Mutating an antibody Fv against an ArsR family regulator

Target, an ArsR family transcriptional regulator from Planctomycetia: MTAAMSQPSEPSDVPGVDACASYLKALADPHRLQIIRALQQGAMSVSDIALLLELEIANASHHLRVLYHAQIVTTHKEGKFVYYDLNPAFLKSKAASSFDFGCCKFDLRNLE

Starting Fv: VH: QVQLQQSRAELARPGASVKMSCKASGYTATYLPMQWVKQRPGQALEWIGYIIPANGETKNNQKFKDKATLTADKSSSTAYMQLSSLTSDDSAVYYCARYVDVNEYWGQGTTLTVSS VL: DIVLTQSPAILSVTPGDSVSLSCRASQSVLKLLHWYQQRSHESPRLLITYAKHLASGIPSRFSGNGSGTDFTLNINSVETEDFGMYFCQQGAYLPSTFGGGTKLEIK

Backbone model:
């Protein structure tokens, strides 16, 4: 009966513990870090990601869904294809290669 | 059958500006980047930057930040590049290109000659 | 900026020869390395994407391999239409950069 459905933490504050944990869980996989690194150049389809990571489409789609549910990536359609892109809300730092979740920053320049 | 048709060759004097175009047909993706590339004769390709027509977002190579201005008109499926303060170093072929789901499409190039 | 160093600069061959072209990146670009062909007076043409995957319509005599910093384009049994320039491009870091190219010419 509470207002537990209220907004995430205020923009001027760090995210709540649940949101922060969600971001960290989504990044805790080598393939998902490689996806993030690749998306810094621009949006990619599931087919692009599958080729890059040498994965079956279903497995690449799984990784992208994990990132999407954590709000780290966004999607858009172009014709019959779905493209994934980095969520610009986390790219507020002037370093194009870093994410700012409020609770932490990730520097992606040195990932392989 | 995506096609990118670029505007015709340009001849310009030093100090002038030119604006060239790249019209997309067959596939009018507005959320995918349109890229621009420079090639001087006998030299490697140089990435200038891209524009996303849907929202006008650009990314520019720092080398071209004050040289090239990228715009787009999504209603006509046309991207534009304006080159300012022309010098002989700007004489090159300029290409537009778009990558769509593991395919890449290139315009035919626009040749710019800058001579006094 | 990531420097891509292609070697050799010029490769002179006879049709039917098999060749390998090298591209070395100044730091890891993972598998975001692409190969282009450019014939005289033509636009570039994508040959290989993501280090090893043939682009649509590219003959199987072309192949690519590599990851990280060292990449190779192979042409098995060169044909007369294969002469021209070959460039590698990295897509892992902004600004995207190209190699200086390898000229494949008839001996």
């Amino acid at each position: 009966m509470t207002a537990a459905m209220s907004q995430p933490s205020e923009p001027s504050d760090v995210p709540g513990v649940d949101a922060c944990a969600s971001y960290l869980k989504a990044l805790a996989d080598p393939h998902r870090l490689q996806i993030i690194r690749a998306l810094q150049q621009g949006a990619m389809s599931v087919s692009d990601i599958a080729l890059l990571l040498e994965l079956e489409i279903a497995n690449a789609s799984h990784h992208l869904r994990v990132l999407y549910h954590a709000q780290i990536v966004t999607t858009h359609k172009e014709g019959k294809f779905v493209y994934y892109d980095l969520n610009p809300a986390f790219l507020k730092s002037k370093a194009a290669s870093s994410f700012d979740f409020g609770c932490c920053k990730f520097d992606l320049r040195n990932l392989e | 059958q995506v096609q990118l048709q670029q505007s015709r060759a340009e001849l310009a004097r030093p100090g002038a500006s030119v604006k060239m175009s790249c019209k997309a047909s067959g596939y009018t993706a507005t959320y995918l980047p349109m890229q621009w590339v420079k090639q001087r004769p006998g030299q490697a390709l140089e990435w200038i930057g891209y524009i996303i027509p849907a929202n006008g977002e650009t990314k520019n190579n720092q080398k071209f930040k004050d040289k090239a201005t990228l715009t787009a008109d999504k209603s006509s499926s046309t991207a534009y590049m304006q080159l300012s303060s022309l010098t002989s170093d700007d004489s090159a072929v300029y290409y537009c290109a778009r990558y769509v789901d593991v395919n890449e499409y290139w315009g035919q190039g626009t040749t710019l000659t800058v001579s006094s | 900026d990531i420097v891509l160093t292609q070697s050799p600069a010029i490769l002179s061959v006879t049709p039917g020869d098999s060749v390998s072209l090298s591209c070395r990146a100044s730091q890891s670009v993972l598998k975001l390395l692409h190969w282009y062909q450019q014939r005289s007076h033509e636009s570039p043409r994508l040959l290989i994407t993501y280090a090893k995957h043939l682009a649509s319509g590219i003959p199987s005599r072309f192949s690519g391999n590599g990851s990280g910093t060292d990449f190779t384009l192979n042409i098995n049994s060169v044909e007369t239409e294969d002469f021209g320039m070959y460039f590698c491009q990295q897509g892992a870091y902004l600004p995207s950069t190209f190699g200086g190219g390898t000229k494949l010419e008839i001996k």

The site has a helical part, with Arg37, Ala38, Gln41, Asp48, Leu51 and Leu52, and a strand part, with His76, Glu78, Phe81 and Tyr83. Loops contribute Met44, Glu54 and Glu112. In the starting design, the light chain (LC) lies mostly over the helices, while the heavy chain (HC) covers the strands and reaches Asp48 and Leu51 through CDR-H3.

Antibody residues carry the label HC or LC, and unlabelled residues belong to the target. Numbering is sequential along each chain. All structures and binding outcomes here are computational estimates, and none has been measured. Each round mutates the template, meaning the best design so far.

1. HC tyrosine 99, which hydrogen-bonds to Asp48 from CDR-H3, is mutated to phenylalanine. Predicted binding is essentially unchanged, and the starting design remains the template. Without its hydroxyl, the ring only grazes Asp48. HC Val102 gains contact with Ser47, while LC His53 loses its hydrogen bond to the Leu51 backbone. The bond to Asp48 appears to be dispensable.

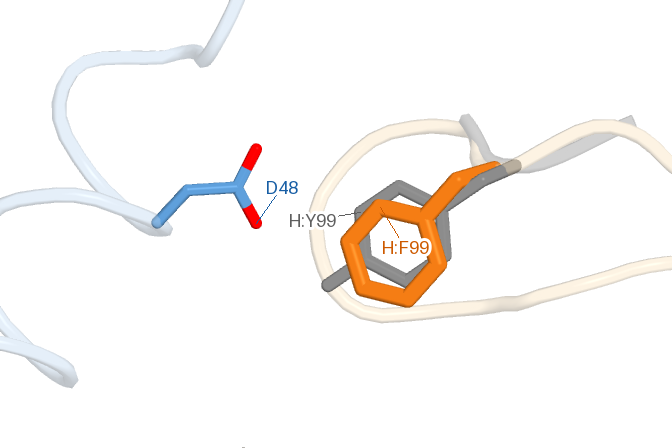
HC tyrosine 99 (gray) to phenylalanine (orange), beside target Asp48 (blue). Each close-up shows one of several predicted models, with close polar atoms joined by dashes; the text follows the consensus of the predictions, so the two can differ.

2. This round pairs HC tyrosine 27 to aspartate with LC leucine 32 to glutamine. The tyrosine, in CDR-H1, rests against Glu78 and hydrogen-bonds to its backbone, and the leucine, in CDR-L1, touches Ala38 and Leu52. The modelled interface deteriorates sharply. The variant cannot be placed reliably, so its contacts are unknown. A negative charge near Glu78 and a polar amide on a hydrophobic patch are both plausible causes.

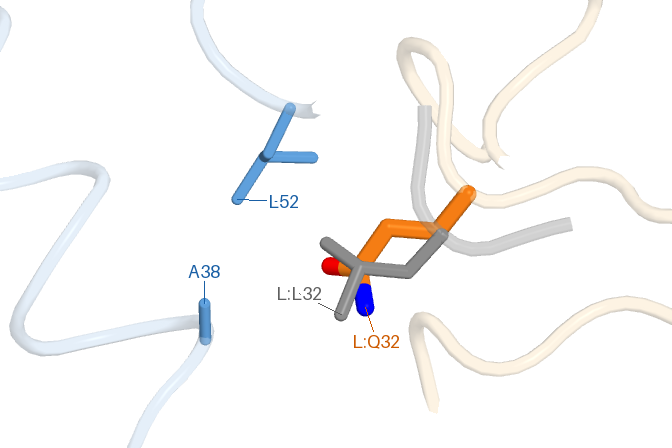
LC leucine 32 to glutamine, with target Ala38 and Leu52.

3. The mutations are LC lysine 31 to valine and LC tyrosine 50 to serine. The lysine forms a salt bridge with Glu54, and the tyrosine, in CDR-L2, lies across Met44, Asp48, Leu51 and Leu52. Predicted binding is greatly reduced, and no dependable arrangement of the complex emerges. Valine cannot pair with a charge and serine covers far less surface than a ring, so either loss could be responsible.

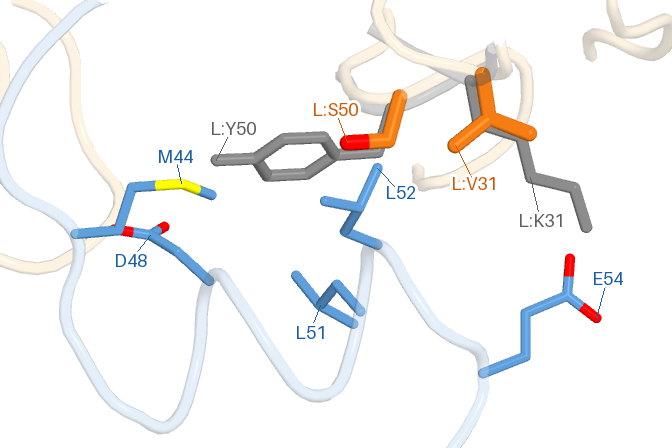
LC tyrosine 50 to serine and LC lysine 31 to valine, overlaid on the template's pose with target Met44, Asp48, Leu51, Leu52 and Glu54.

4. LC tyrosine 50 to valine is combined with LC tyrosine 93 to glutamate. The first ring covers the patch around Leu51, and the second, in CDR-L3, lies against Arg37 and hydrogen-bonds to it. The pair is predicted to impair binding severely. The Fv's position is uncertain. Glutamate could in principle pair with Arg37, but any such gain seems too small to replace both aromatic surfaces.

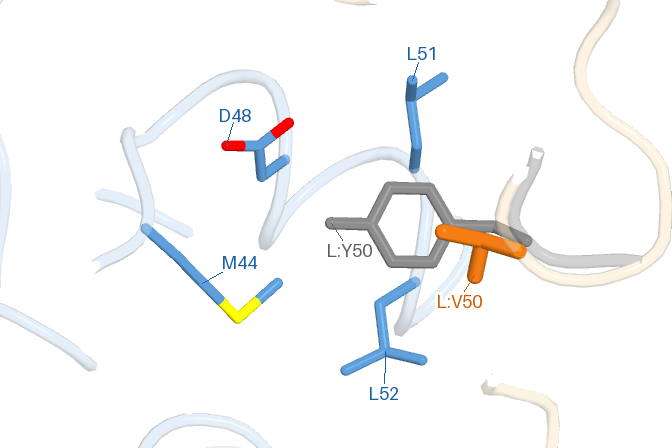
LC tyrosine 50 to valine, overlaid on the template's pose with target Met44, Asp48, Leu51 and Leu52.

5. HC leucine 32, in CDR-H1 against Tyr83, goes to valine, and LC leucine 30, in CDR-L1 against Arg37 and Glu112, goes to glycine. Predicted binding is reduced. The model is too uncertain to show new contacts. Glycine removes a packing side chain and may loosen its loop, though its effect cannot be separated from that of the valine.

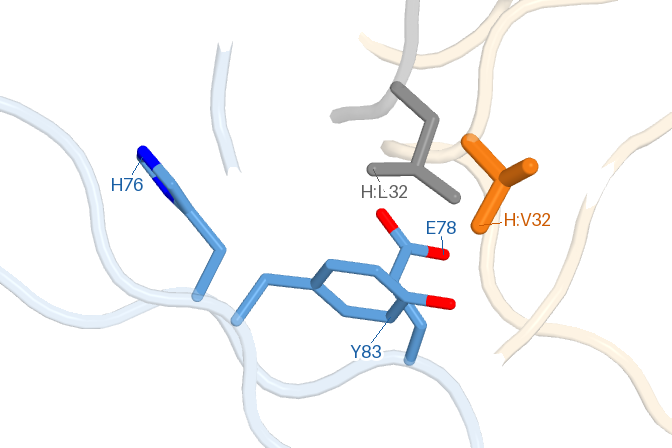
HC leucine 32 to valine, with target His76, Glu78 and Tyr83.

6. The sole mutation is LC tyrosine 50 to tryptophan, at the contact with Met44, Asp48, Leu51 and Leu52. The modelled interface deteriorates, and the complex has no trustworthy geometry. Aromatic character alone is apparently insufficient here. The larger indole may fit this helical surface less well than tyrosine does.

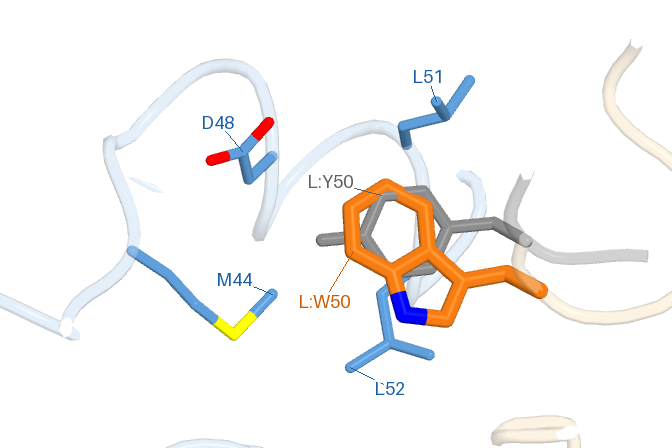
LC tyrosine 50 to tryptophan, with target Met44, Asp48, Leu51 and Leu52.

7. HC aspartate 101 to valine accompanies LC tyrosine 50 to arginine. The aspartate, in CDR-H3, hydrogen-bonds to Ser45, touches Phe81, makes a backbone hydrogen bond with Tyr83 and sits near the like-charged Asp48. The tyrosine covers the Leu51 patch. Predicted binding is much reduced, with no reliable placement. Putting a charge on a largely hydrophobic surface may outweigh any relief of repulsion at Asp48.

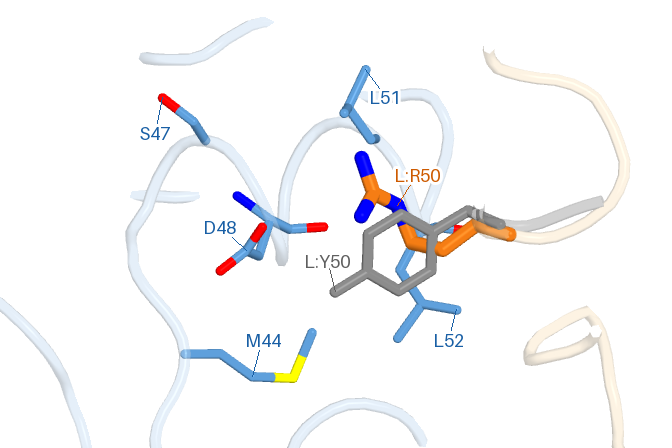
LC tyrosine 50 to arginine, overlaid on the template's pose with target Met44, Ser47, Asp48, Leu51 and Leu52.

8. This round takes HC leucine 32 to tyrosine and LC serine 28 to glutamate. The leucine contacts Tyr83, while the serine, in CDR-L1, only brushes Arg37 and Glu112. Predicted binding stays about level, so the starting design is still the template. HC Tyr32 keeps the Tyr83 contact, and LC Glu28 lies near the like-charged Glu112. Some contacts with Glu78 and Arg37 disappear, and the structure does not explain why this costs so little.

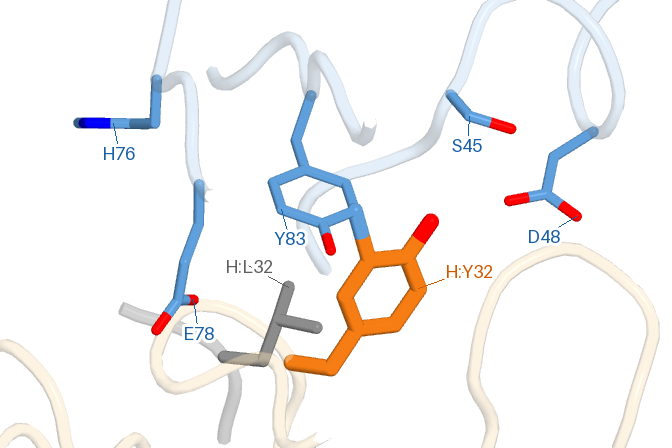
HC leucine 32 to tyrosine, with target Ser45, Asp48, His76, Glu78 and Tyr83.

9. The mutations are HC tyrosine 31 to tryptophan and HC valine 100 to glutamine. The tyrosine, in CDR-H1, lies against His76 and Glu78 and makes a backbone hydrogen bond with the latter. The valine, in CDR-H3, scarcely reaches Tyr83. The modelled interface improves, and both mutations enter the template. HC Trp31 keeps the His76 contact and the backbone bond, while HC Gln100 has no lasting target contact. HC Tyr50 now meets Gln41, and HC Asp101 leaves Ser45, Phe81 and Asp48. The broader ring or reduced repulsion at Asp48 may help, but neither mutation is tested alone.

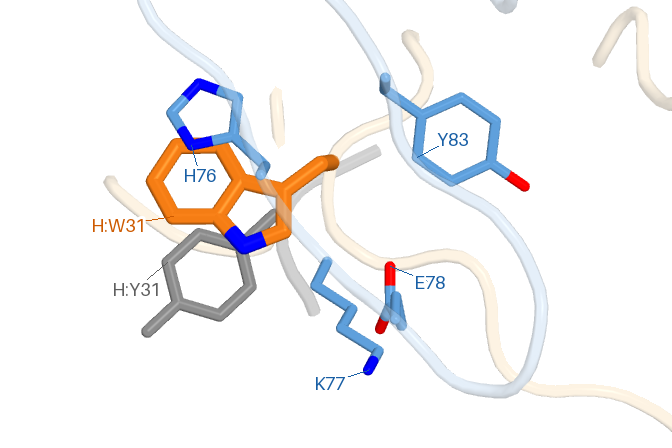
HC tyrosine 31 to tryptophan, with target His76, Lys77, Glu78 and Tyr83.

10. HC leucine 32, still against Tyr83, is mutated to alanine. This is predicted to improve binding and is carried forward. Alanine retains the contact, HC Ala29 and HC Trp31 now reach Tyr83 as well, and HC Tyr50 gains Gly42. In this template, a methyl group probably leaves room for the surrounding loop to settle against the strand.

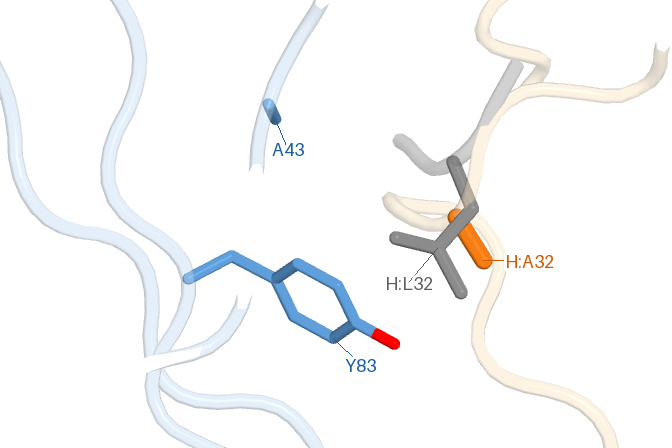
HC leucine 32 to alanine, with target Ala43 and Tyr83.

11. LC leucine 30 to histidine is paired with LC tyrosine 93 to methionine. The leucine touches Arg37 and Glu112. The tyrosine now lies against Arg37 and Ser97 and has a backbone hydrogen bond with Gln41. Predicted binding is reduced. LC His30 keeps only Arg37, and LC Met93 shifts to Arg109. HC Trp31 also loses its packing against Glu78, and HC Ile52 leaves Ala43. Poorer coverage around Arg37 is a likely cause, to which either mutation could contribute.

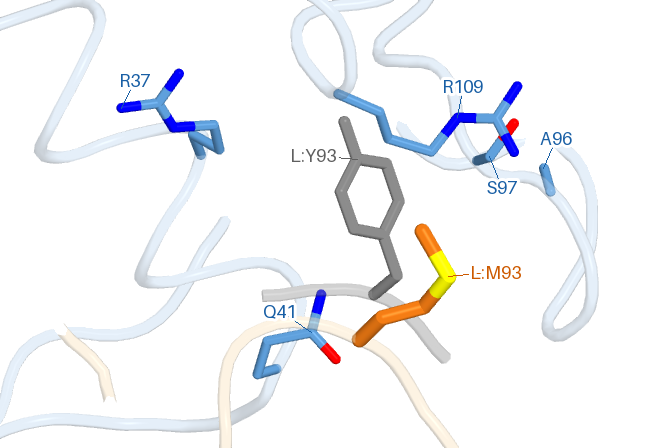
LC tyrosine 93 to methionine, with target Arg37, Gln41, Ala96, Ser97 and Arg109.

12. HC valine 102, which touches Leu51 from CDR-H3, goes to glycine. Predicted binding hardly moves, and the template keeps valine. Glycine makes no persistent target contact, LC Leu32 gains Arg37, and LC Leu94 loses Gln41. The valine seems to add little, perhaps because the light chain also covers Leu51.

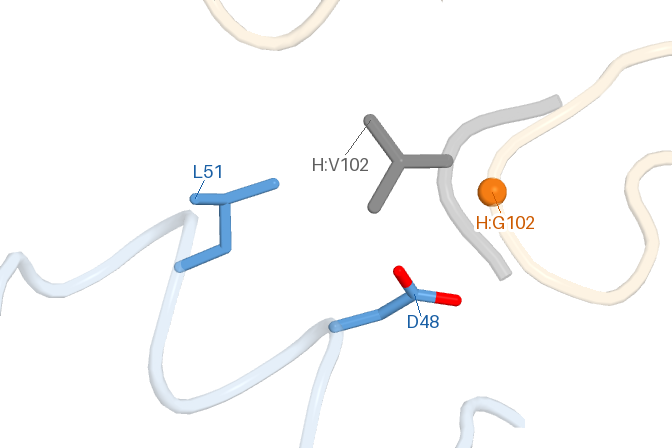
HC valine 102 to glycine, with target Asp48 and Leu51.

13. This round takes LC leucine 32 to methionine and LC tyrosine 50 to leucine. The original residues share Leu52, with the first also touching Ala38 and the second Met44, Asp48 and Leu51. The modelled interface deteriorates. LC Met32 holds only Ala38, and LC Leu50 only Leu51 and Leu52. Hydrogen bonds from HC Tyr99 to Asp48 and from LC Gly91 to Gln41 also vanish. Both replacements are hydrophobic, which suggests that shape and reach matter too.

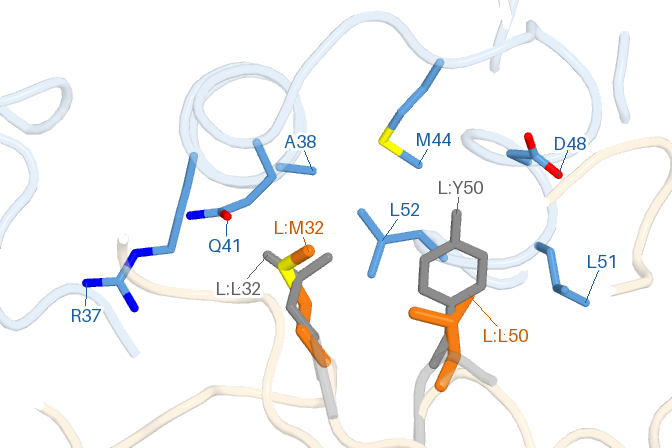
LC tyrosine 50 to leucine and LC leucine 32 to methionine, with target residues including Ala38, Met44, Asp48, Leu51 and Leu52.

14. HC alanine 32, in contact with Tyr83, is mutated to phenylalanine. The change is predicted to impair binding strongly. The ring reaches both Phe81 and Tyr83, and new hydrogen bonds form nearby. However, HC Ala29 leaves Tyr83, HC Pro33 leaves Gly42 and HC Tyr50 leaves Gln41. Bulk probably disrupts the close fit that alanine allows. Tyrosine may be tolerated in round 8 because it replaces an already bulky leucine in an earlier template.

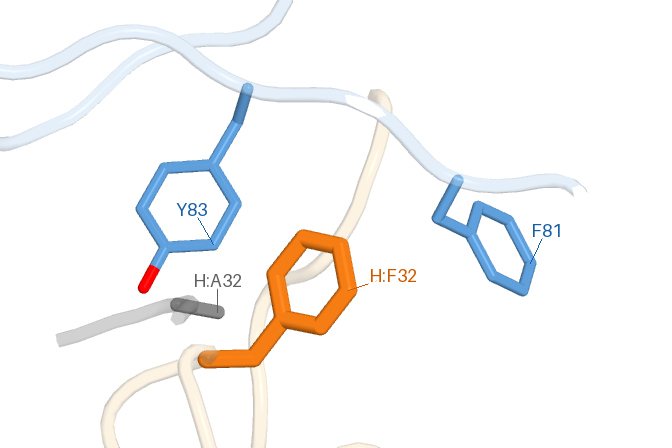
HC alanine 32 to phenylalanine, with target Phe81 and Tyr83.

15. HC glutamate 104 to methionine accompanies LC glycine 91 to valine. The glutamate, in CDR-H3, has no stable target contact, and the glycine, in CDR-L3, makes a backbone hydrogen bond with Gln41. Predicted binding is improved, and the variant becomes the template. LC Val91 rests against Gln41, while HC Met104 finds no regular partner on the target. Arg37 gains packing from LC Leu32 and a backbone hydrogen bond from LC Ala92, and LC His53 meets Glu54. Asp48 loses its bond with HC Tyr99 and its contact with LC Tyr50. A closer light-chain fit along the Arg37 helix may explain the gain, although an indirect effect of the methionine remains possible.

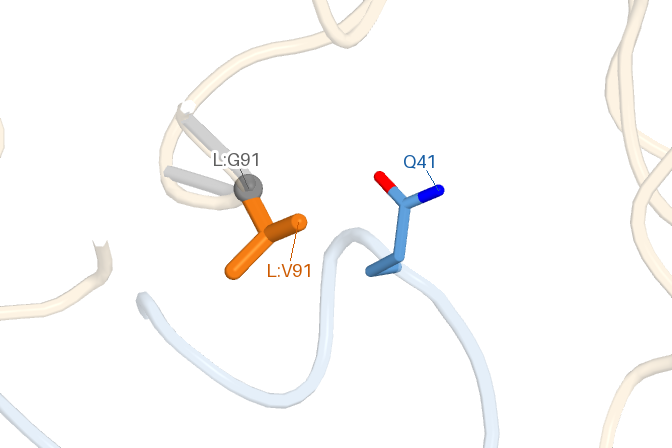
LC glycine 91 to valine, with target Gln41.

16. The mutations are HC aspartate 101 to serine and LC tyrosine 50 to leucine. In this template the aspartate touches Phe81, and the tyrosine spans Met44, Leu51 and Leu52. Together they are predicted to impair binding. Serine only skims Phe81, and leucine again misses Met44. LC His53 loses Glu54, and LC Ala92 loses its bond to Arg37. The resemblance to round 13 points to leucine's shorter reach, though neither round isolates it.

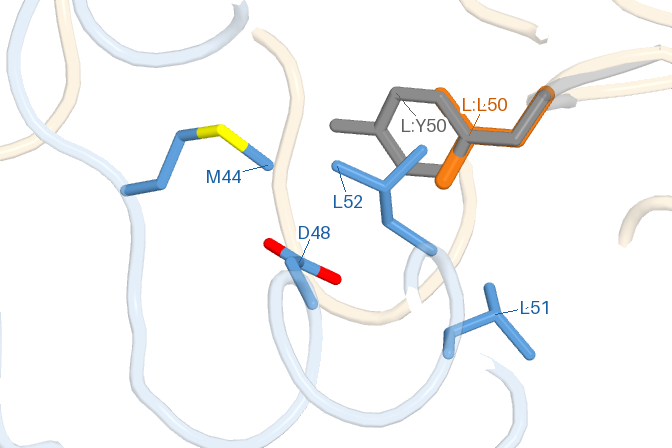
LC tyrosine 50 to leucine, with target Met44, Asp48, Leu51 and Leu52.

17. HC glutamate 57 to leucine is combined with LC serine 96 to arginine. The glutamate, in CDR-H2, sits near the like-charged Asp85, and the serine, in CDR-L3, lightly touches Gln41. The modelled interface deteriorates markedly. HC Leu57 has no consistent target contact, while LC Arg96 hydrogen-bonds to both the side chain and backbone of Gln41. LC Leu32 and LC Ala92 lose their packing against Arg37, and LC His53 leaves Glu54. The long arginine may win its bonds by displacing the light chain, though the leucine could also contribute.

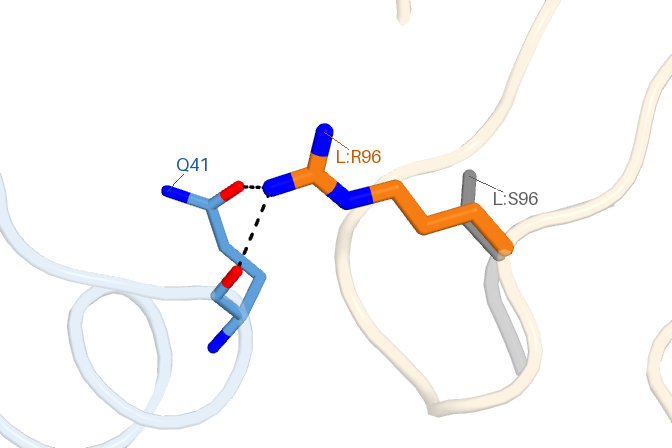
LC serine 96 to arginine, with target Gln41.

18. HC tyrosine 50, which lies against Gln41 and Gly42 from CDR-H2, goes to leucine. Predicted binding is about the same, and the template is retained. Leucine makes only a glancing contact with Gln41. HC Tyr27 gains a hydrogen bond to the Lys80 backbone, and LC His53 loses Glu54. Either this ring contributes little or the new bond offsets its loss.

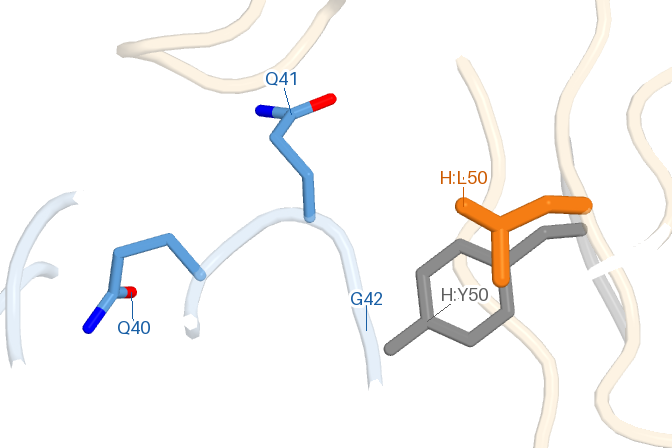
HC tyrosine 50 to leucine, with target Gln40, Gln41 and Gly42.

The best design overall is the template from round 15, which differs from the start by HC Trp31, HC Ala32, HC Gln100, HC Met104 and LC Val91. Its predicted binding is greatly improved over the starting design, and its interface is modelled with confidence.

Final Fv: VH: QVQLQQSRAELARPGASVKMSCKASGYTATWAPMQWVKQRPGQALEWIGYIIPANGETKNNQKFKDKATLTADKSSSTAYMQLSSLTSDDSAVYYCARYQDVNMYWGQGTTLTVSS VL: DIVLTQSPAILSVTPGDSVSLSCRASQSVLKLLHWYQQRSHESPRLLITYAKHLASGIPSRFSGNGSGTDFTLNINSVETEDFGMYFCQQVAYLPSTFGGGTKLEIK

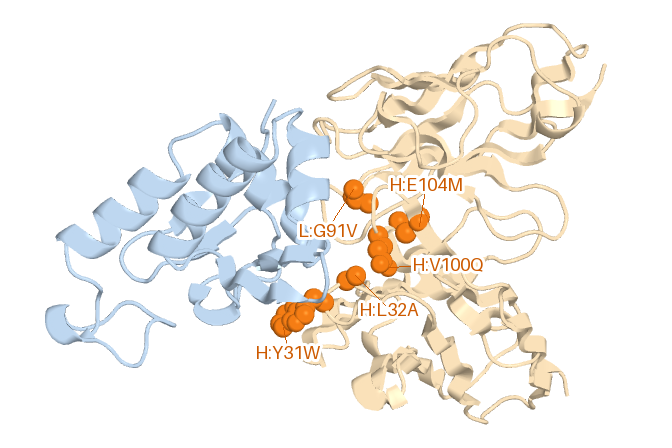
The whole final complex, with the target in pale blue, the Fv in pale orange and side chains that differ from the start as orange spheres.

On the helical part of this target, the predictions favor closely fitted, mostly hydrophobic side chains. LC Tyr50 covers Met44, Leu51 and Leu52, and every variant that replaces it has reduced predicted binding, although only tryptophan is tested alone. LC Leu30, LC Leu32 and LC Tyr93 surround Arg37, and LC Val91 meets Gln41. At the edge, LC Lys31 and LC Lys52 supply positive charges for Glu54. Support for these other positions comes from paired mutations or modelled contacts alone.

On the strands, the predictions favor a small side chain at HC position 32 against Tyr83. In the best design it sits beside the aromatic HC Trp31, which spans His76, Glu78 and Tyr83, while the CDR-H1 backbone hydrogen-bonds to Glu78. The hydroxyl of HC Tyr99 and the side chains of HC Val102 and HC Tyr50 appear more open to change.

The models argue against restoring bulk at HC position 32, placing polar or charged groups on the patch around Leu52, and thinning the packing around Arg37. Extra hydrogen bonds are not expected to help when they come at the cost of the surrounding fit.